# An antibody against an Ltp family lipoprotein

Methionine, with its flexible, greasy side chain, recurs across the surface where this antibody Fv meets its target, an Ltp family lipoprotein from Pseudomonadota. Every structure and effect described here is computed by modelling the interface, and none is measured.

Target: MSRIDYGDISMKFMKIVVTTFLFVSASTWAGDLTGPQNNAARTAKQYLSMSGFSRDGLIQQLSSDAGDGFEISDATVAVDSLNVDWNHQAVKSAKQYLSMMGFSCKGLINQLSSSSGDQFTVEQATHGAKQSGGC

Starting design: VH: QVHLQQSGAELLRPGTSVKMSCKASGYTSTLLVIGWTKQRPGHGLEWIGDINVNDGYTNYNEKFKGKATLTADKSSSTAYMQFSSLTSEDSAIYYCARPRFISPIPVAMDYWGQGTSVTVSS VL: DIILTQDELSNPVTSGESVSISCRSSKSLLLDGGFSLLNWFLQRPGQSPQLLIYLASRRFSGVSDRFSGSGSGTDFTLEISRVKAEDVGVYYCQQFSGKLWTFGGGTKLEIK

Binder residues carry H: or L: for the heavy or light chain, and unprefixed residues belong to the target. Numbering is sequential along each chain, not by an antibody scheme. Each step is compared with the working design, the best so far.

## The light chain around M50 and M100

Step 1. L:D32, in CDR-L1, rests against S49. Is L:D32H deleterious to binding?

Prediction: Yes, deleterious. The histidine only grazes Q46, S49 and M50. Elsewhere H:S103 gains contact with F53 and L:F96 with M100, while H:P104 loses M100. The bulkier ring may fit this edge less well than a short acid.

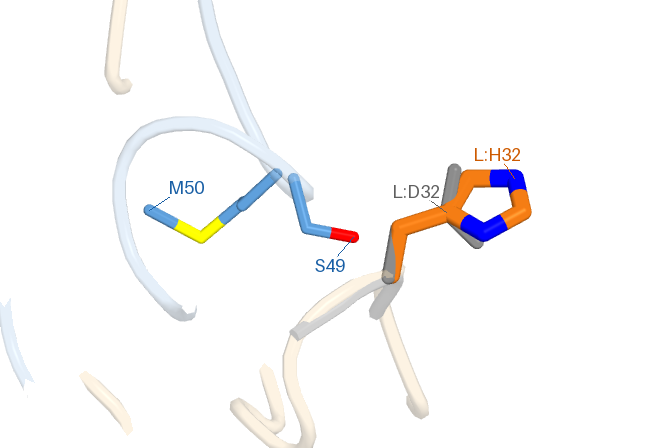
L:D32H beside S49 and M50, with the old side chain gray, the new one orange and target residues blue. In every panel, a dashed line is a polar contact in that particular model; the text counts only contacts that most of the models share.

Step 2. L:F35, in the same loop, lies against the helical residues Q46, Y47 and M50. Does the L:F35V variant bind more tightly than the working design?

Prediction: No; binding is weaker. The variant cannot be placed reliably, so its contacts are unknown. Valine is hydrophobic but probably too short to cover the same surface.

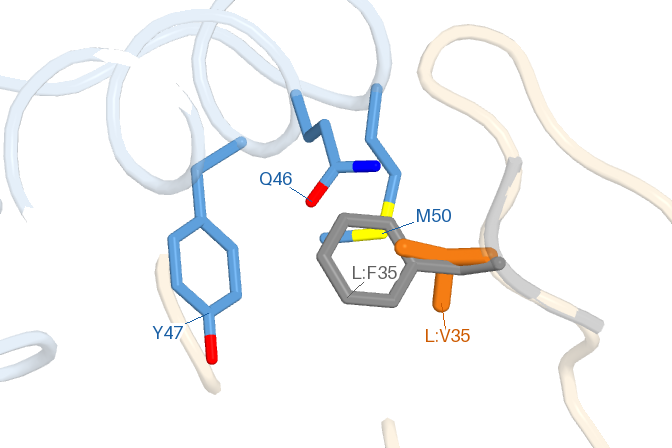
L:F35V laid onto the earlier pose, with Q46, Y47 and M50.

Step 3. Does L:F35R, replacing that same ring against Q46, Y47 and M50, leave affinity intact?

Prediction: No, affinity drops sharply. The placement is again uncertain. Arginine has reach, but is charged and flexible. Together, the two swaps suggest that this patch favors a broad, nonpolar face.

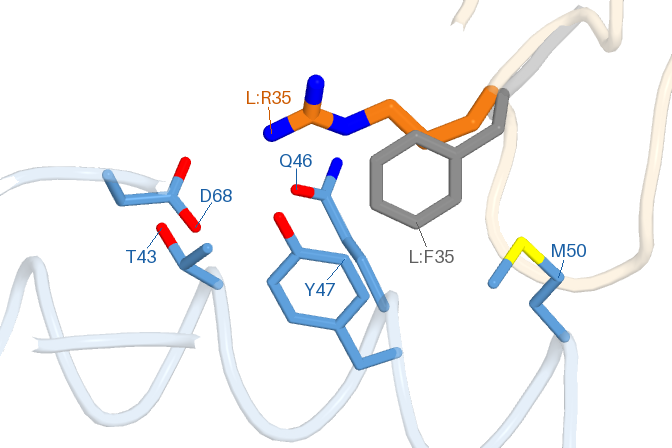
L:F35R laid onto the earlier pose, with T43, Q46, Y47, M50 and D68.

Step 4. L:K99, in CDR-L3, hydrogen-bonds to the backbone of S99 and leans on M100. Is L:K99N deleterious?

Prediction: No; it is advantageous, and joins the working design. Asparagine keeps both interactions. H:N59 gains a hydrogen bond to the M100 backbone, although H:P104 loses contact with that residue. A short, neutral amide may do the lysine's job with less flexibility to give up and no charge to bury.

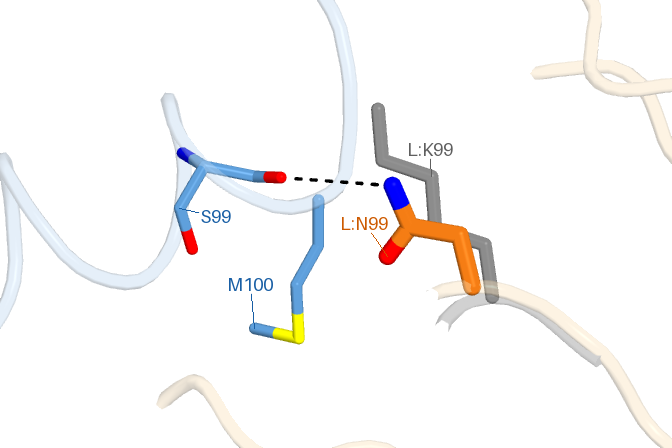
L:K99N beside S99 and M100.

Step 5. L:G33, in CDR-L1, only brushes Q46 and S49. Does the L:G33S variant bind more tightly?

Prediction: No; binding is much weaker. The serine touches S49 and M50, its backbone bonds to Q46, and L:S61 reaches A66. However, the L:D32 contact with S49 disappears, as do the hydrogen bonds from L:R58 to Y47 and from H:N59 to M100. The loop may depend on a backbone shape that glycine adopts most easily.

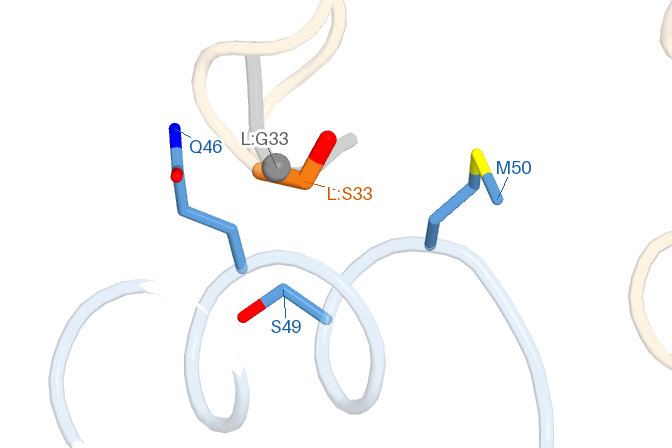
L:G33S beside Q46, S49 and M50.

## CDR-H3 and other contacts across the site

Step 6. H:P104, in CDR-H3, sits against S93, Q96 and Y97, while L:F96, in CDR-L3, touches M100. Does H:P104A + L:F96Y leave affinity intact?

Prediction: No, affinity actually increases, by a large margin, and both swaps are carried forward. The alanine keeps only Y97, the tyrosine stays on M100, and the H:S103 side chain gains a hydrogen bond to S51. Removing proline could let the loop settle, or the tyrosine could suit its surroundings better. Because the swaps arrive together, neither can take the credit.

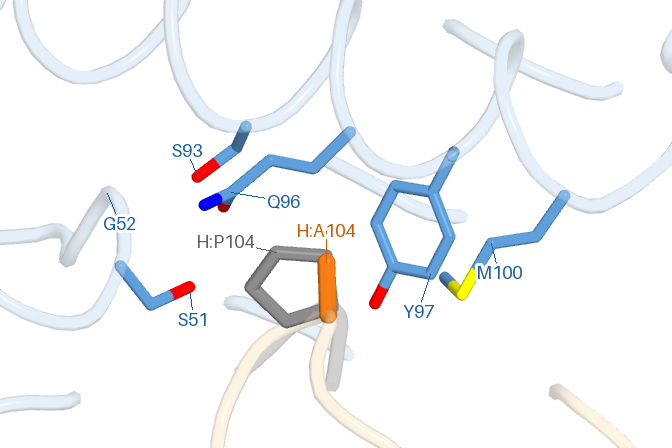
H:P104A amid S51, G52, S93, Q96, Y97 and M100.

Step 7. H:I105, in CDR-H3, contacts M50 and S51. Is H:I105V deleterious?

Prediction: No, it is neutral, and the working design keeps isoleucine. Valine holds M50 but not S51, and a backbone hydrogen bond between H:T30 and S116 is lost. A branched, nonpolar group on M50 seems sufficient.

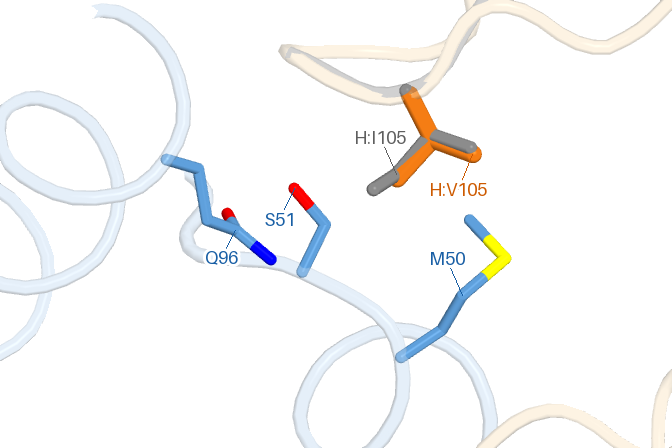
H:I105V near M50, S51 and Q96.

Step 8. H:T28, in CDR-H1, hydrogen-bonds through its backbone to S116. Does the H:T28K variant bind more tightly?

Prediction: No, binding is essentially unchanged, and the swap is not kept. Lysine makes the same bond, though the one from H:T30 to S116 is lost. The side chain probably matters little where the backbone makes the contact.

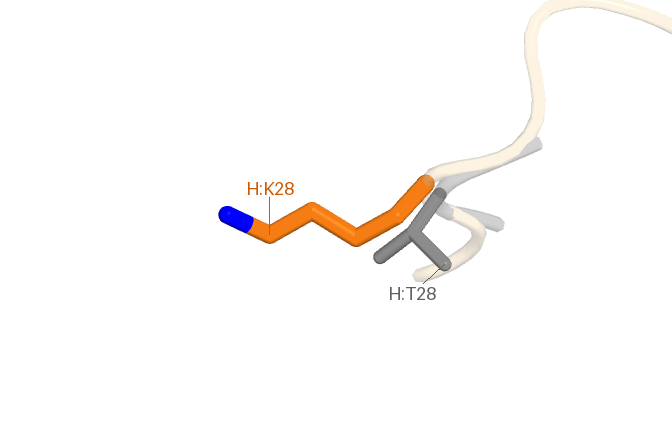
H:T28K, with no target residue close enough to be drawn.

Step 9. H:A104 rests on Y97. Does H:A104V leave affinity intact?

Prediction: No, affinity drops. Valine touches S93, Q96, Y97 and M100, but the hydrogen bonds from H:T30 to S116 and from H:N59 to M100 vanish. Its branched side chain may prop the loop away from its best fit, so wider contact need not be better contact.

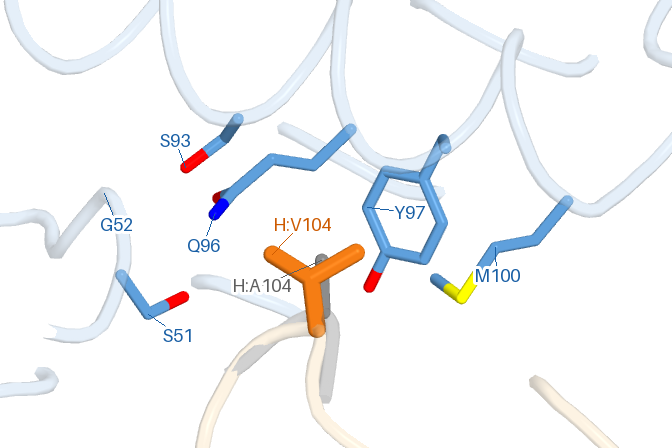
H:A104V amid S51, G52, S93, Q96, Y97 and M100.

Step 10. H:P106, in CDR-H3, lies against M100. Is H:P106T deleterious?

Prediction: Yes, severely. Threonine finds no stable contact, and the binder shifts on the target. H:L31 gains packing against Q111 and L:Y54 bonds to Q61, but H:T30 lets go of S116 and H:N59 loses its bond to M100. Proline likely both braces the loop and offers methionine a nonpolar surface.

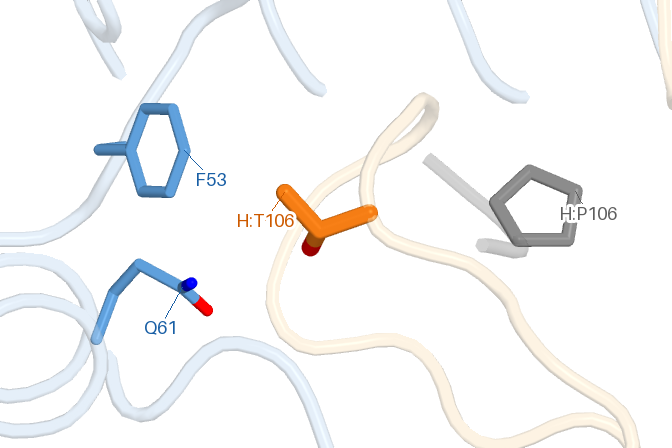
H:P106T, with the old binder laid onto the new pose and F53 and Q61 drawn.

Step 11. H:S103, in CDR-H3, hydrogen-bonds to S51 and the G52 backbone, and touches F53. Does the H:S103G variant bind more tightly?

Prediction: Yes, it binds more tightly, and becomes the working design. Glycine only skims S51, G52, F53, Y97 and D118. The H:A104 backbone now bonds to S51, while H:I102 leaves F53 and H:I105 leaves S51. Glycine's small size and freedom may let the main chain seat itself better, outweighing the lost serine bonds.

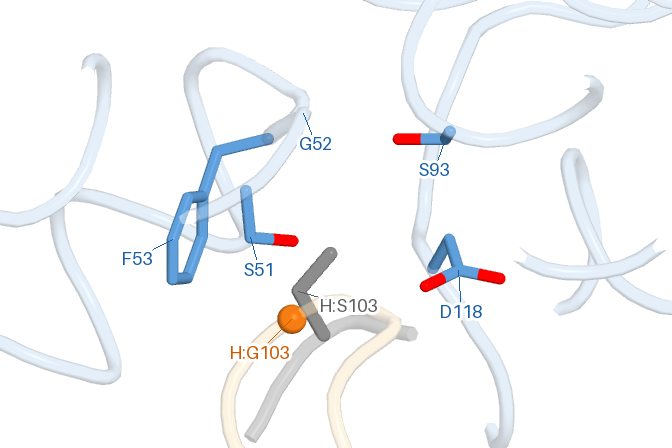
H:S103G near S51, G52, F53, S93 and D118.

## Around the first loop of each chain

Step 12. L:G33 now makes a backbone hydrogen bond to Q46. Does L:G33Q leave affinity intact?

Prediction: No, affinity drops. Glutamine keeps that bond and lies against Q46 and S49. The L:D32 backbone also bonds to S49, and H:I105 regains S51. These gains do not explain the decline. Since small serine also fares poorly here, backbone shape is a likelier cause than bulk alone.

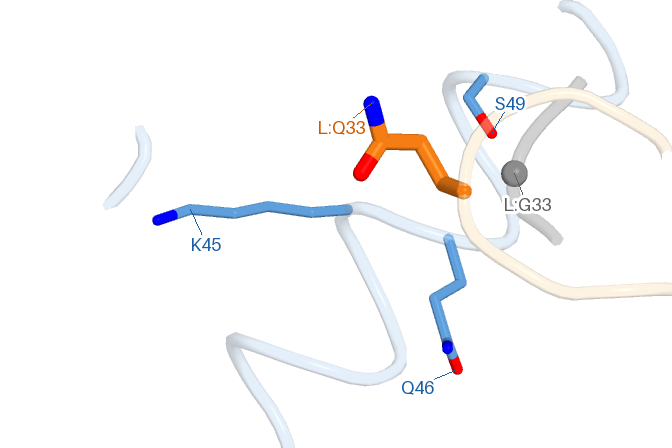
L:G33Q beside K45, Q46 and S49.

Step 13. H:L31, in CDR-H1, touches M101 and bonds through its backbone to Q111, while H:I105 rests on M50. Is H:L31I + H:I105Y deleterious?

Prediction: Yes, deleterious. The new isoleucine contacts Y97, M101 and Q111 without the hydrogen bond, and the tyrosine merely grazes M50, S51 and Q96. H:Y57 gains M100 as L:Y96 loses it. The missing bond or the looser hold on M50 could be responsible, as the swaps are not tested separately.

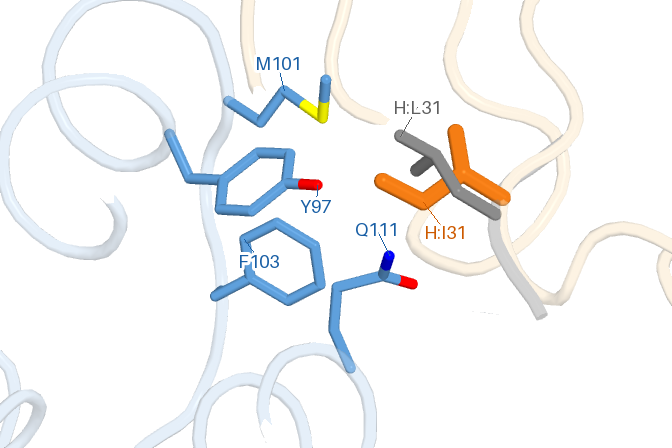
H:L31I beside Y97, M101, F103 and Q111.

Step 14. H:S29, in CDR-H1, is only in faint contact with S116. Does the H:S29Q variant bind more tightly?

Prediction: No, binding is essentially unchanged, and serine stays. Glutamine is just as loosely engaged with S116, so its longer polar side chain apparently finds no partner.

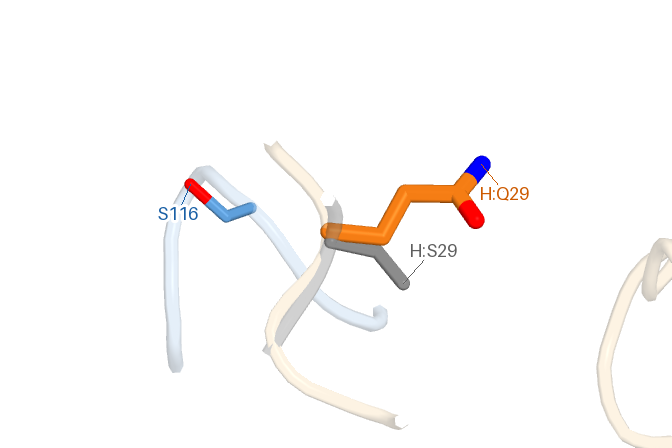
H:S29Q near S116.

Step 15. Does H:S29L, at the same glancing contact with S116, leave affinity intact?

Prediction: Yes, affinity is intact, and the working design stands. Leucine also just skims S116, while H:L31 picks up Y97. Polar and greasy replacements fare alike, suggesting a position on the fringe of the interface.

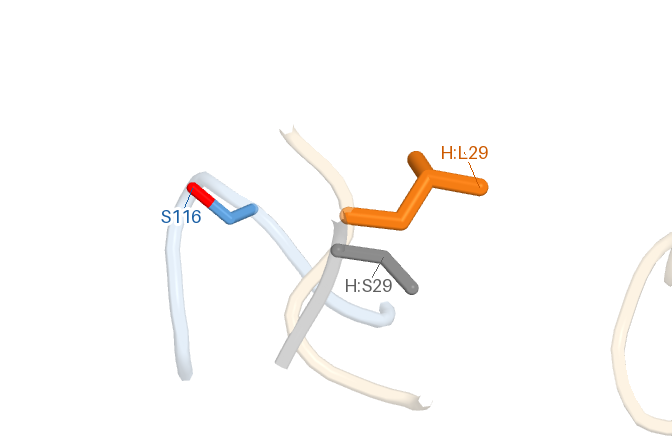
H:S29L near S116.

## What the target wants

The best design carries H:S103G + H:P104A + L:F96Y + L:K99N. It is predicted to bind far better than the starting design, through a confidently modelled interface.

Final design: VH: QVHLQQSGAELLRPGTSVKMSCKASGYTSTLLVIGWTKQRPGHGLEWIGDINVNDGYTNYNEKFKGKATLTADKSSSTAYMQFSSLTSEDSAIYYCARPRFIGAIPVAMDYWGQGTSVTVSS VL: DIILTQDELSNPVTSGESVSISCRSSKSLLLDGGFSLLNWFLQRPGQSPQLLIYLASRRFSGVSDRFSGSGSGTDFTLEISRVKAEDVGVYYCQQYSGNLWTFGGGTKLEIK

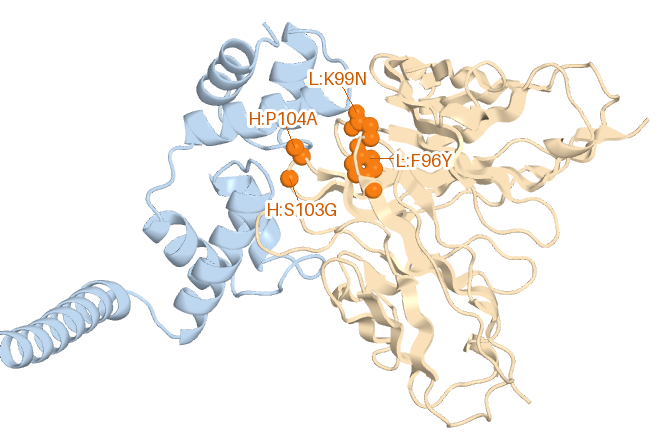
The final complex, with the target pale blue, the binder pale orange and side chains that differ from the start as orange spheres.

The predictions favor nonpolar cover for the target's methionines. Around M50, that means an aromatic L:F35 and isoleucine or valine at H:105. Around M100, it means H:P106 and L:Y96, with a neutral L:N99 bonding to the S99 backbone. H:L31, H:Y57 and H:F101 cover M101, and L:R58 bonds to Y47 and pairs with D68, though the individual worth of these contacts is untested.

Close to the target, the predictions favor small residues: glycine at H:103 and L:33, alanine over valine at H:104, and aspartate over histidine at L:32. H:28 and H:29 tolerate the swaps tried but gain nothing from them. The changes to avoid are shrinking or charging L:F35, replacing H:P106 with a polar residue, and adding side-chain bulk at L:33 or H:104 merely to make more contact.